# Minibinder substitutions against an Alcaligenaceae barstar-domain protein

Target, a barstar (barnase inhibitor) domain-containing protein from Alcaligenaceae: MTRSGLSPLQKQLQRGGVLDSSAHAPDALADAAREQGLAFFSADCDRARSRSAAMRAIAKAVDFPEFFGGSFDALYDCLCDTVLDQKGGVVLWLEKLHSGDPALKDDAKRIETVCGDVADFAKENGRVFAFAISHAGRHPDPVPGEAQSWSATGGD

Starting binder, a 64-residue minibinder: SEEEKAAIKEEIKKLKAIANSLRKKIHELESKGEMSEEDKKLYVKYWEQLKDTKQQVIELLKLL

Co-folded model of the target and the binder:
Amino acid sequence: MTRSGLSPLQKQLQRGGVLDSSAHAPDALADAAREQGLAFFSADCDRARSRSAAMRAIAKAVDFPEFFGGSFDALYDCLCDTVLDQKGGVVLWLEKLHSGDPALKDDAKRIETVCGDVADFAKENGRVFAFAISHAGRHPDPVPGEAQSWSATGGD
Amino acid sequence: SEEEKAAIKEEIKKLKAIANSLRKKIHELESKGEMSEEDKKLYVKYWEQLKDTKQQVIELLKLL
């Protein structure tokens, strides 16, 4: 038995910050988070075509207050609150954020920066914030009829 | 004691309600197309008050 008792992934989670989404499956991150008493959240960003939609996907997944306005300052504030509400901290997976779409490229970079700042905040307060972004390319043109309201399931 | 922890949790709840009120005010200012100089001063003030309120929550959490 090792004195650390932590796998390489568990040690990486305890450091916090950005995780390589190509190196980890979200289910594996969820299992590792549970083993360490960390909350795991997965935001399905695949259908988000705007900053507002990406912010709502994150807000829904993490359960931000209704008055969440979707600014980057508000994202930082609410994620920091989420970290403080979880005794060990948080692991956040952003699924299929379309960083390769010109409509979202700059917003995706700012979301990543905010998450990095939240990780610094968490560390300063003895907690973990780790995150991974599954990046996606340009959105295809909308297909007629696909805009059906079935968002309760979160899709893909 | 359990009574002391319950009192701390109630104080945290009050502070979170204050924080949420401040977040609502900030959101209202952010919804404007153009902020006046007075609005900009209120915006900075509300963020400062929110930071102070959150710091009080952080300090109380250390007692639990």

The target site included a helical stretch bearing Asp73, Asp77, Asp81, Leu84 and Asp85, a loop running from Pro65 to Ser71, and Phe121 and Asn125 on another helix. The binder faced it with helices 1 and 2. All structures were modelled, so every effect on binding described here is a prediction rather than a measurement.

Each design was built from and compared with the best one so far, called the working design. Substitutions always refer to the binder.

## Helix 2 along the acidic helix

Y43R together with L61D was predicted to bind worse. Binder Tyr43 had only grazed target Asp73, while Leu61 had packed on target Leu84. The variant could not be placed reliably on the target. A carboxylate is a poor partner for leucine, which may have contributed, but the two effects could not be separated.

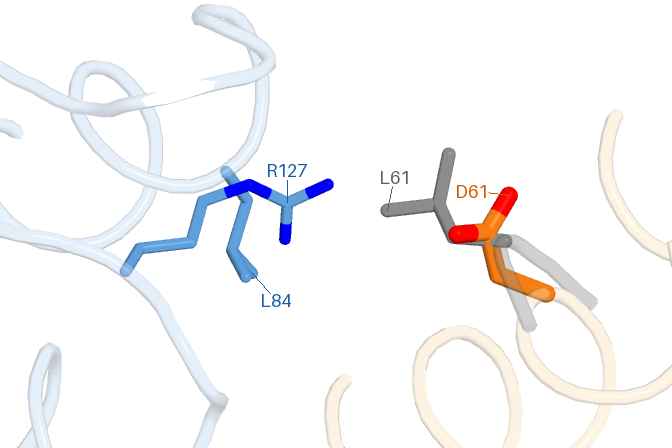
L61D near target Leu84 and Arg127, with the old side chain in gray, the new one in orange and target residues in blue. The close-ups each come from a single predicted structure, whose polar contacts are dashed; a bond that most other predictions lack is treated as absent in the text.

Y43W alone left predicted binding essentially unchanged. The tyrosine's marginal contact with target Asp73 gave way to a tryptophan with no consistent partner, suggesting that neither ring added much. The starting sequence remained the working design.

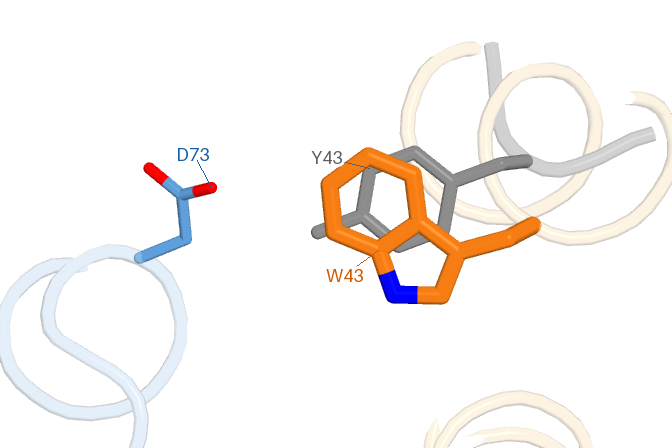
Y43W beside target Asp73.

With L50E and K54E, the modelled interaction got much weaker. Binder Leu50 had lain at the edge of target Asp77, and Lys54 had formed both a salt bridge with that aspartate and a hydrogen bond to its backbone. No dependable pose emerged. Both substitutions brought negative charge toward an acidic surface, so repulsion was a likely cause.

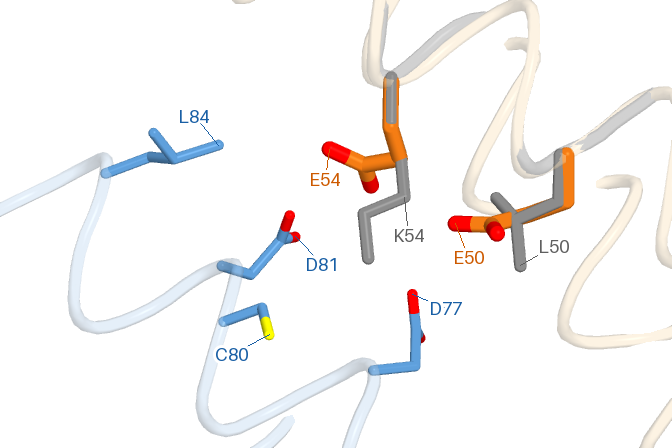
K54E and L50E, laid onto the earlier design's pose, with target Asp77, Cys80, Asp81 and Leu84.

L61F was expected to reduce affinity. Leucine had packed against target Leu84, whereas the phenylalanine variant's position on the target was uncertain. Since both side chains are hydrophobic, the difficulty probably lay in the size or flat shape of the ring.

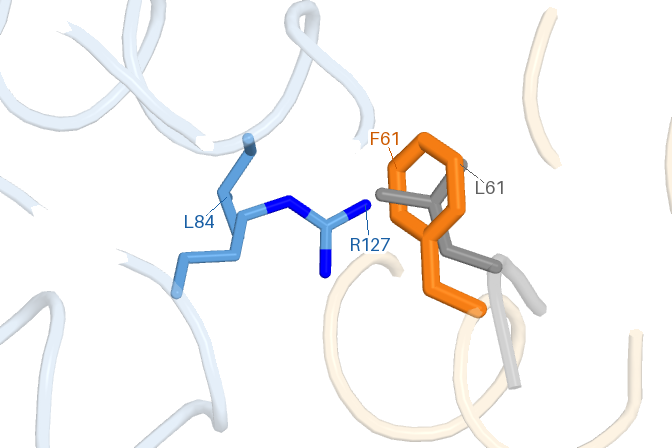
L61F with target Leu84 and Arg127.

## Both helices across the aspartates and the loop

R23E, in helix 1, was predicted to destabilize the complex severely. Binder Arg23 had packed on target Phe67 and Asp77 and formed salt bridges with Asp77 and Asp81. The model found no convincing arrangement with glutamate, consistent with attraction to those carboxylates turning into repulsion.

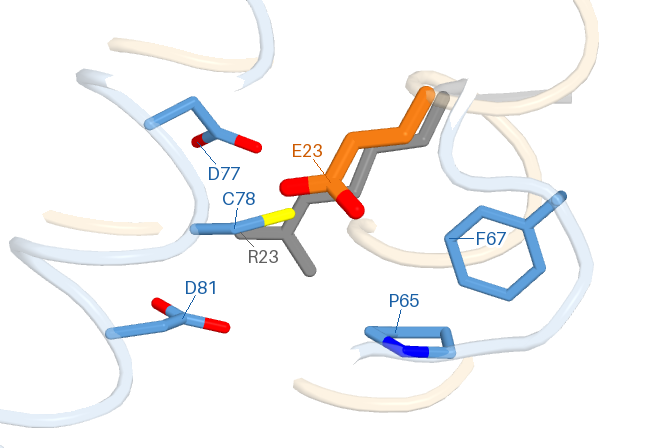
R23E, laid onto the earlier design's pose, with target Pro65, Phe67, Asp77, Cys78 and Asp81.

Predicted binding was much weaker for N20W combined with K54Y. Binder Asn20 had rested on target Phe67, and Lys54 had engaged Asp77. The variant lacked a trustworthy pose. Tyrosine cannot replace lysine's salt bridge, and tryptophan may have crowded the loop, but neither was tested alone.

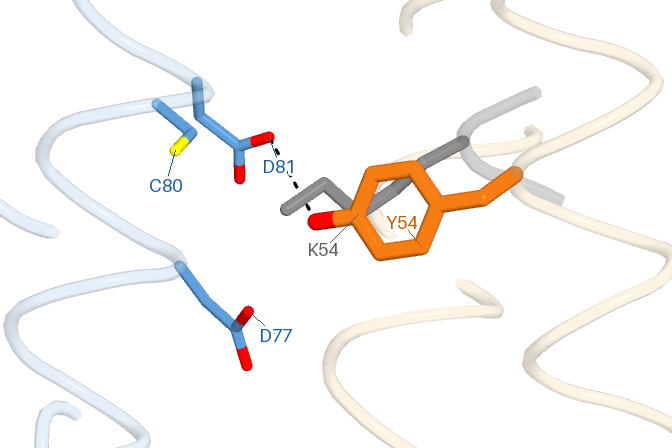
K54Y with target Asp77, Cys80 and Asp81.

E30S with W47N was predicted to bind worse. In helix 1, Glu30 had hydrogen-bonded to target Ser71, and in helix 2, Trp47 had covered target Asp73 and Asp77. Shortening both side chains may have cost reach and packing area, although the modelled complex was too uncertain to show this.

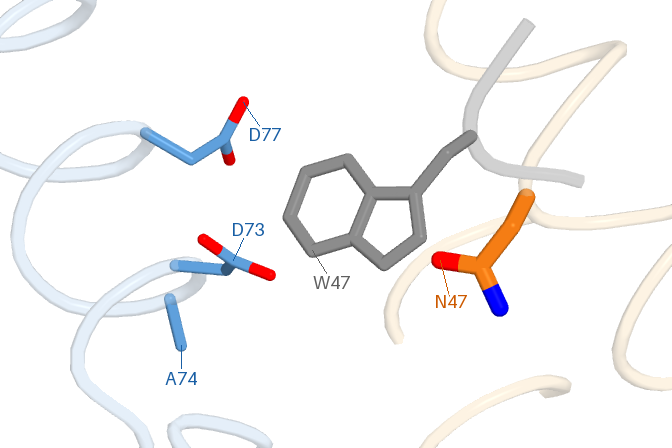
W47N with target Asp73, Ala74 and Asp77.

K16L was expected to reduce affinity sharply. Binder Lys16, in helix 1, had formed a salt bridge with target Asp85, and the leucine variant settled into no reliable position. This single substitution suggested that the charge pair mattered and that a hydrocarbon side chain could not stand in for it.

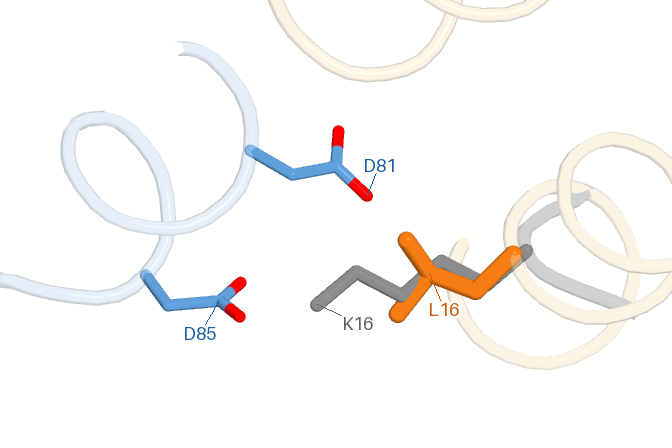
K16L, laid onto the earlier design's pose, with target Asp81 and Asp85.

With A19Q and L42A, the modelled interaction got much stronger. Neither Ala19 in helix 1 nor Leu42 in helix 2 had touched the target consistently. Afterwards Gln19 just reached target Asp81, and Ala42 still had no steady partner.

Other contacts shifted. Binder Arg23 now packed on target Pro65, Leu50 on Asp77 and Lys54 on Cys80, while Asn20 and Arg23 lost their packing on Phe67. The binder may have seated itself differently, but the new side chains' own contacts did not explain the gain, and neither could be credited alone. Both were carried into the new working design.

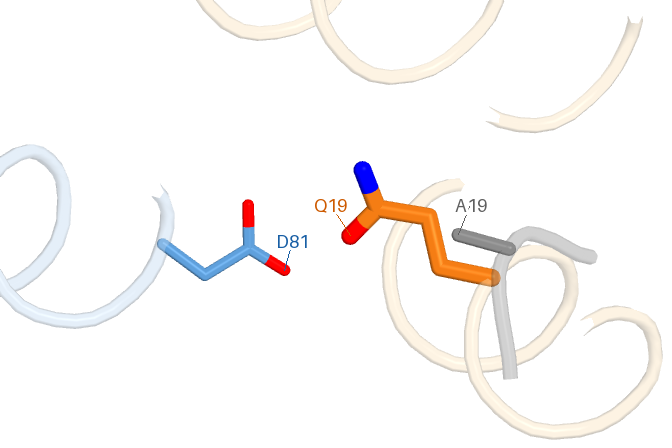
A19Q beside target Asp81.

## Around Leu84 and Asp81

L61Y was predicted to destabilize the complex. Like the leucine, the tyrosine packed on target Leu84, and it added a hydrogen bond to Asp85. The contacts alone therefore did not account for the result. Taken with L61F, it suggested that an aromatic ring fitted this spot less well than leucine, even with an added polar contact.

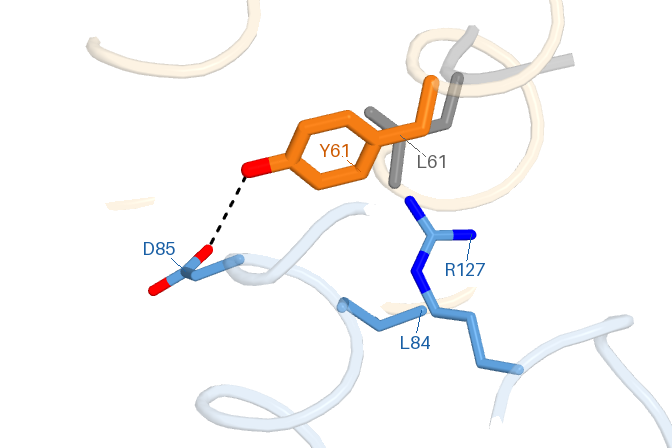
L61Y with target Leu84, Asp85 and Arg127.

Q19Y was predicted to bind far worse. Where glutamine had brushed target Asp81, tyrosine packed against it. Binder Arg23 gained packing on target Cys78, but Lys54 lost its packing on Cys80 and Phe121. The bulky ring may have disturbed the seating of the neighboring charged side chains, and Gln19 was kept.

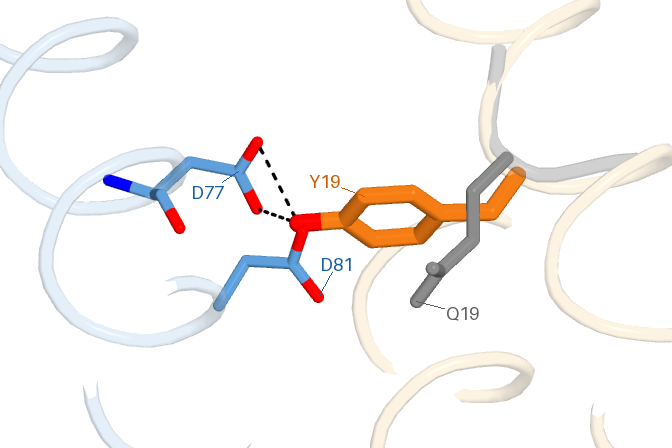
Q19Y with target Asp77 and Asp81.

## Helix 1 and the Phe67 loop

R23F made the modelled interaction weaker. Arginine had packed on target Pro65 and paired with Asp77 and Asp81, whereas phenylalanine nestled against Phe67, Phe68, Ala74 and Cys78. Binder Lys54 also lost its hydrogen bond to the Asp77 backbone and its packing on Cys80. The new nonpolar contacts apparently did not make up for these losses, though the predicted penalty was smaller than for charge reversal.

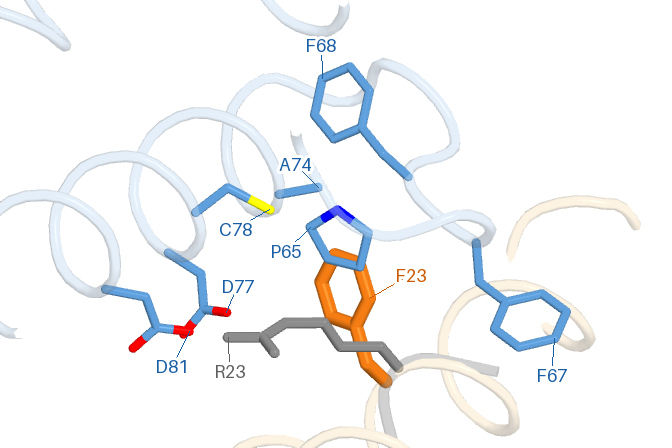
R23F with target Pro65, Phe67, Phe68, Ala74, Asp77, Cys78 and Asp81.

H27V was expected to enhance affinity. Histidine had packed on target Phe67 and Gly69, while valine touched only Phe67, and the hydrogen bond from binder Glu30 to target Ser71 disappeared. The loss of contacts did not explain the improvement, but a compact, nonpolar side chain may have suited the phenyl ring better than a polar imidazole. Val27 joined Gln19 and Ala42 in the working design.

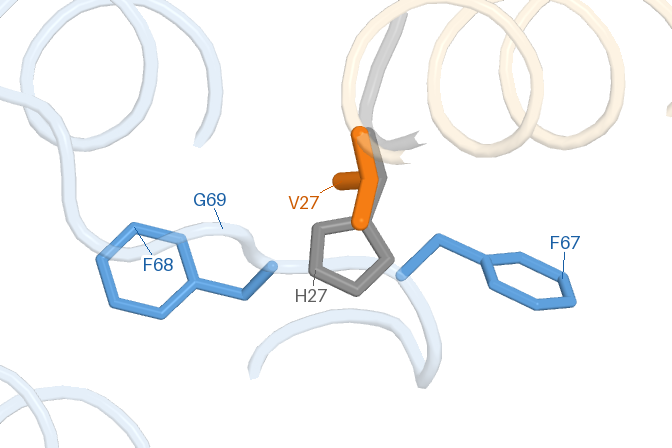
H27V with target Phe67, Phe68 and Gly69.

## Packing along the binding face

Predicted binding was far weaker with W47R. Tryptophan had spread across target Asp73, Ala74 and Asp77. Arginine packed only on Asp73, with which it also formed a salt bridge. Even on this acidic surface, the broad indole ring seemed to be worth more than another charge pair.

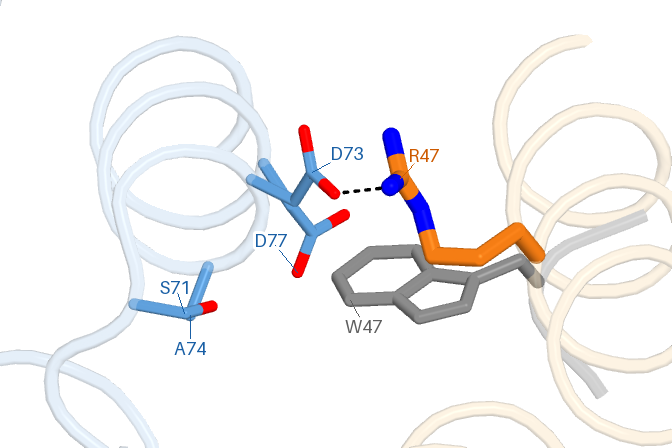
W47R with target Ser71, Asp73, Ala74 and Asp77.

E30D plus I58K was predicted to destabilize the complex greatly. Binder Glu30 had by then only skimmed target Gly69 and Ser71, while Ile58 in helix 2 had packed on Leu84, Phe121 and Asn125. The variant's placement was unresolved. Putting a charge into that largely nonpolar patch was a plausible cause, but an effect of Asp30 could not be excluded.

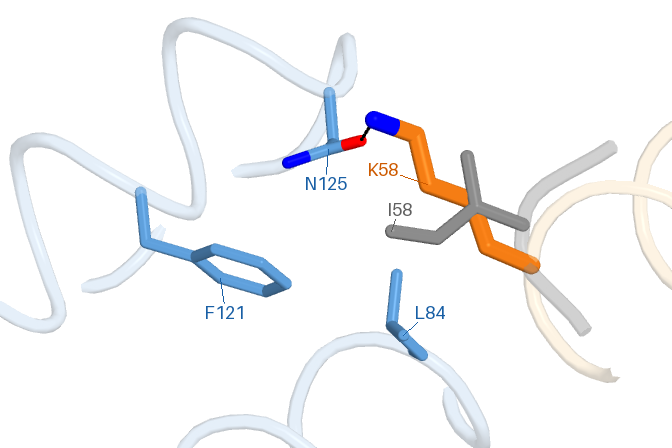
I58K with target Leu84, Phe121 and Asn125.

R23M paired with L61W was expected to reduce affinity substantially. Binder Arg23 had bridged target Asp77 and Asp81 and touched Pro65, and Leu61 had lain against Leu84. No credible pose was obtained. Methionine removed the charge and tryptophan added a large ring, both resembling earlier unfavorable substitutions, so either or both could have been responsible.

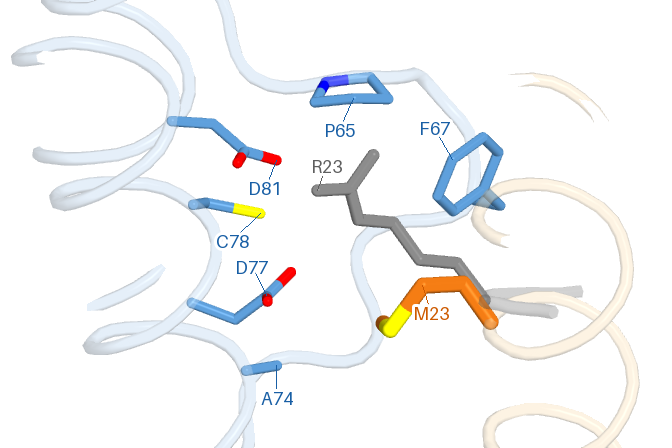
R23M with target Pro65, Phe67, Ala74, Asp77, Cys78 and Asp81.

## The resulting interface

The best design overall carried A19Q, H27V and L42A. It was predicted to bind far better than the starting binder, and its interface was modelled with confidence.

Final binder: SEEEKAAIKEEIKKLKAIQNSLRKKIVELESKGEMSEEDKKAYVKYWEQLKDTKQQVIELLKLL

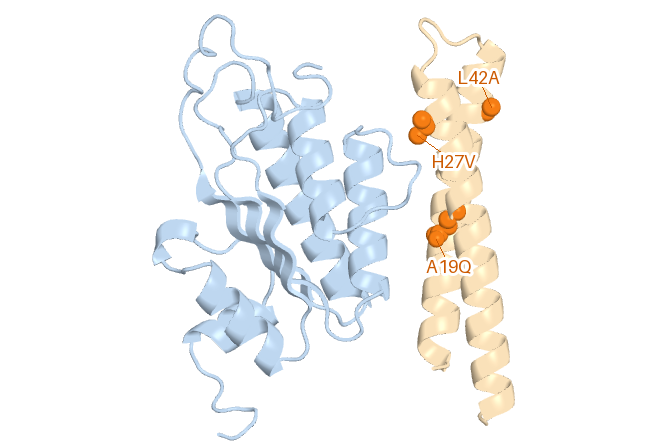
The whole final complex, with the target in pale blue, the binder in pale orange and side chains that differ from the start as orange spheres.

The predictions favored positive side chains facing the target's aspartates: binder Lys16 at Asp85, and Arg23 and Lys54 at Asp77 and Asp81. Lys54 also hydrogen-bonded to the Asp77 backbone and packed on Cys80, Leu84 and Phe121, although it was only ever replaced alongside another residue. Every design that neutralized or reversed one of these charges was predicted to bind worse.

Around the charges, the models favored shape-matched packing. Binder Trp47 supplied a broad ring over target Asp73, Ala74 and Asp77, with Leu50 also on Asp77. Aliphatic Ile58 and Leu61 covered target Leu84, with Ile58 reaching Phe121 and Asn125. At the loop, compact Val27 joined Lys24 against target Phe67. Gln19 and Ala42 were favored as a pair.

The predictions argued against acidic side chains facing the aspartates, tyrosine at binder position 19, aromatic rings at 61, arginine in place of Trp47 and, less certainly, a charge at 58. At positions 47 and 61, they favored the original packing over a new salt bridge or hydrogen bond.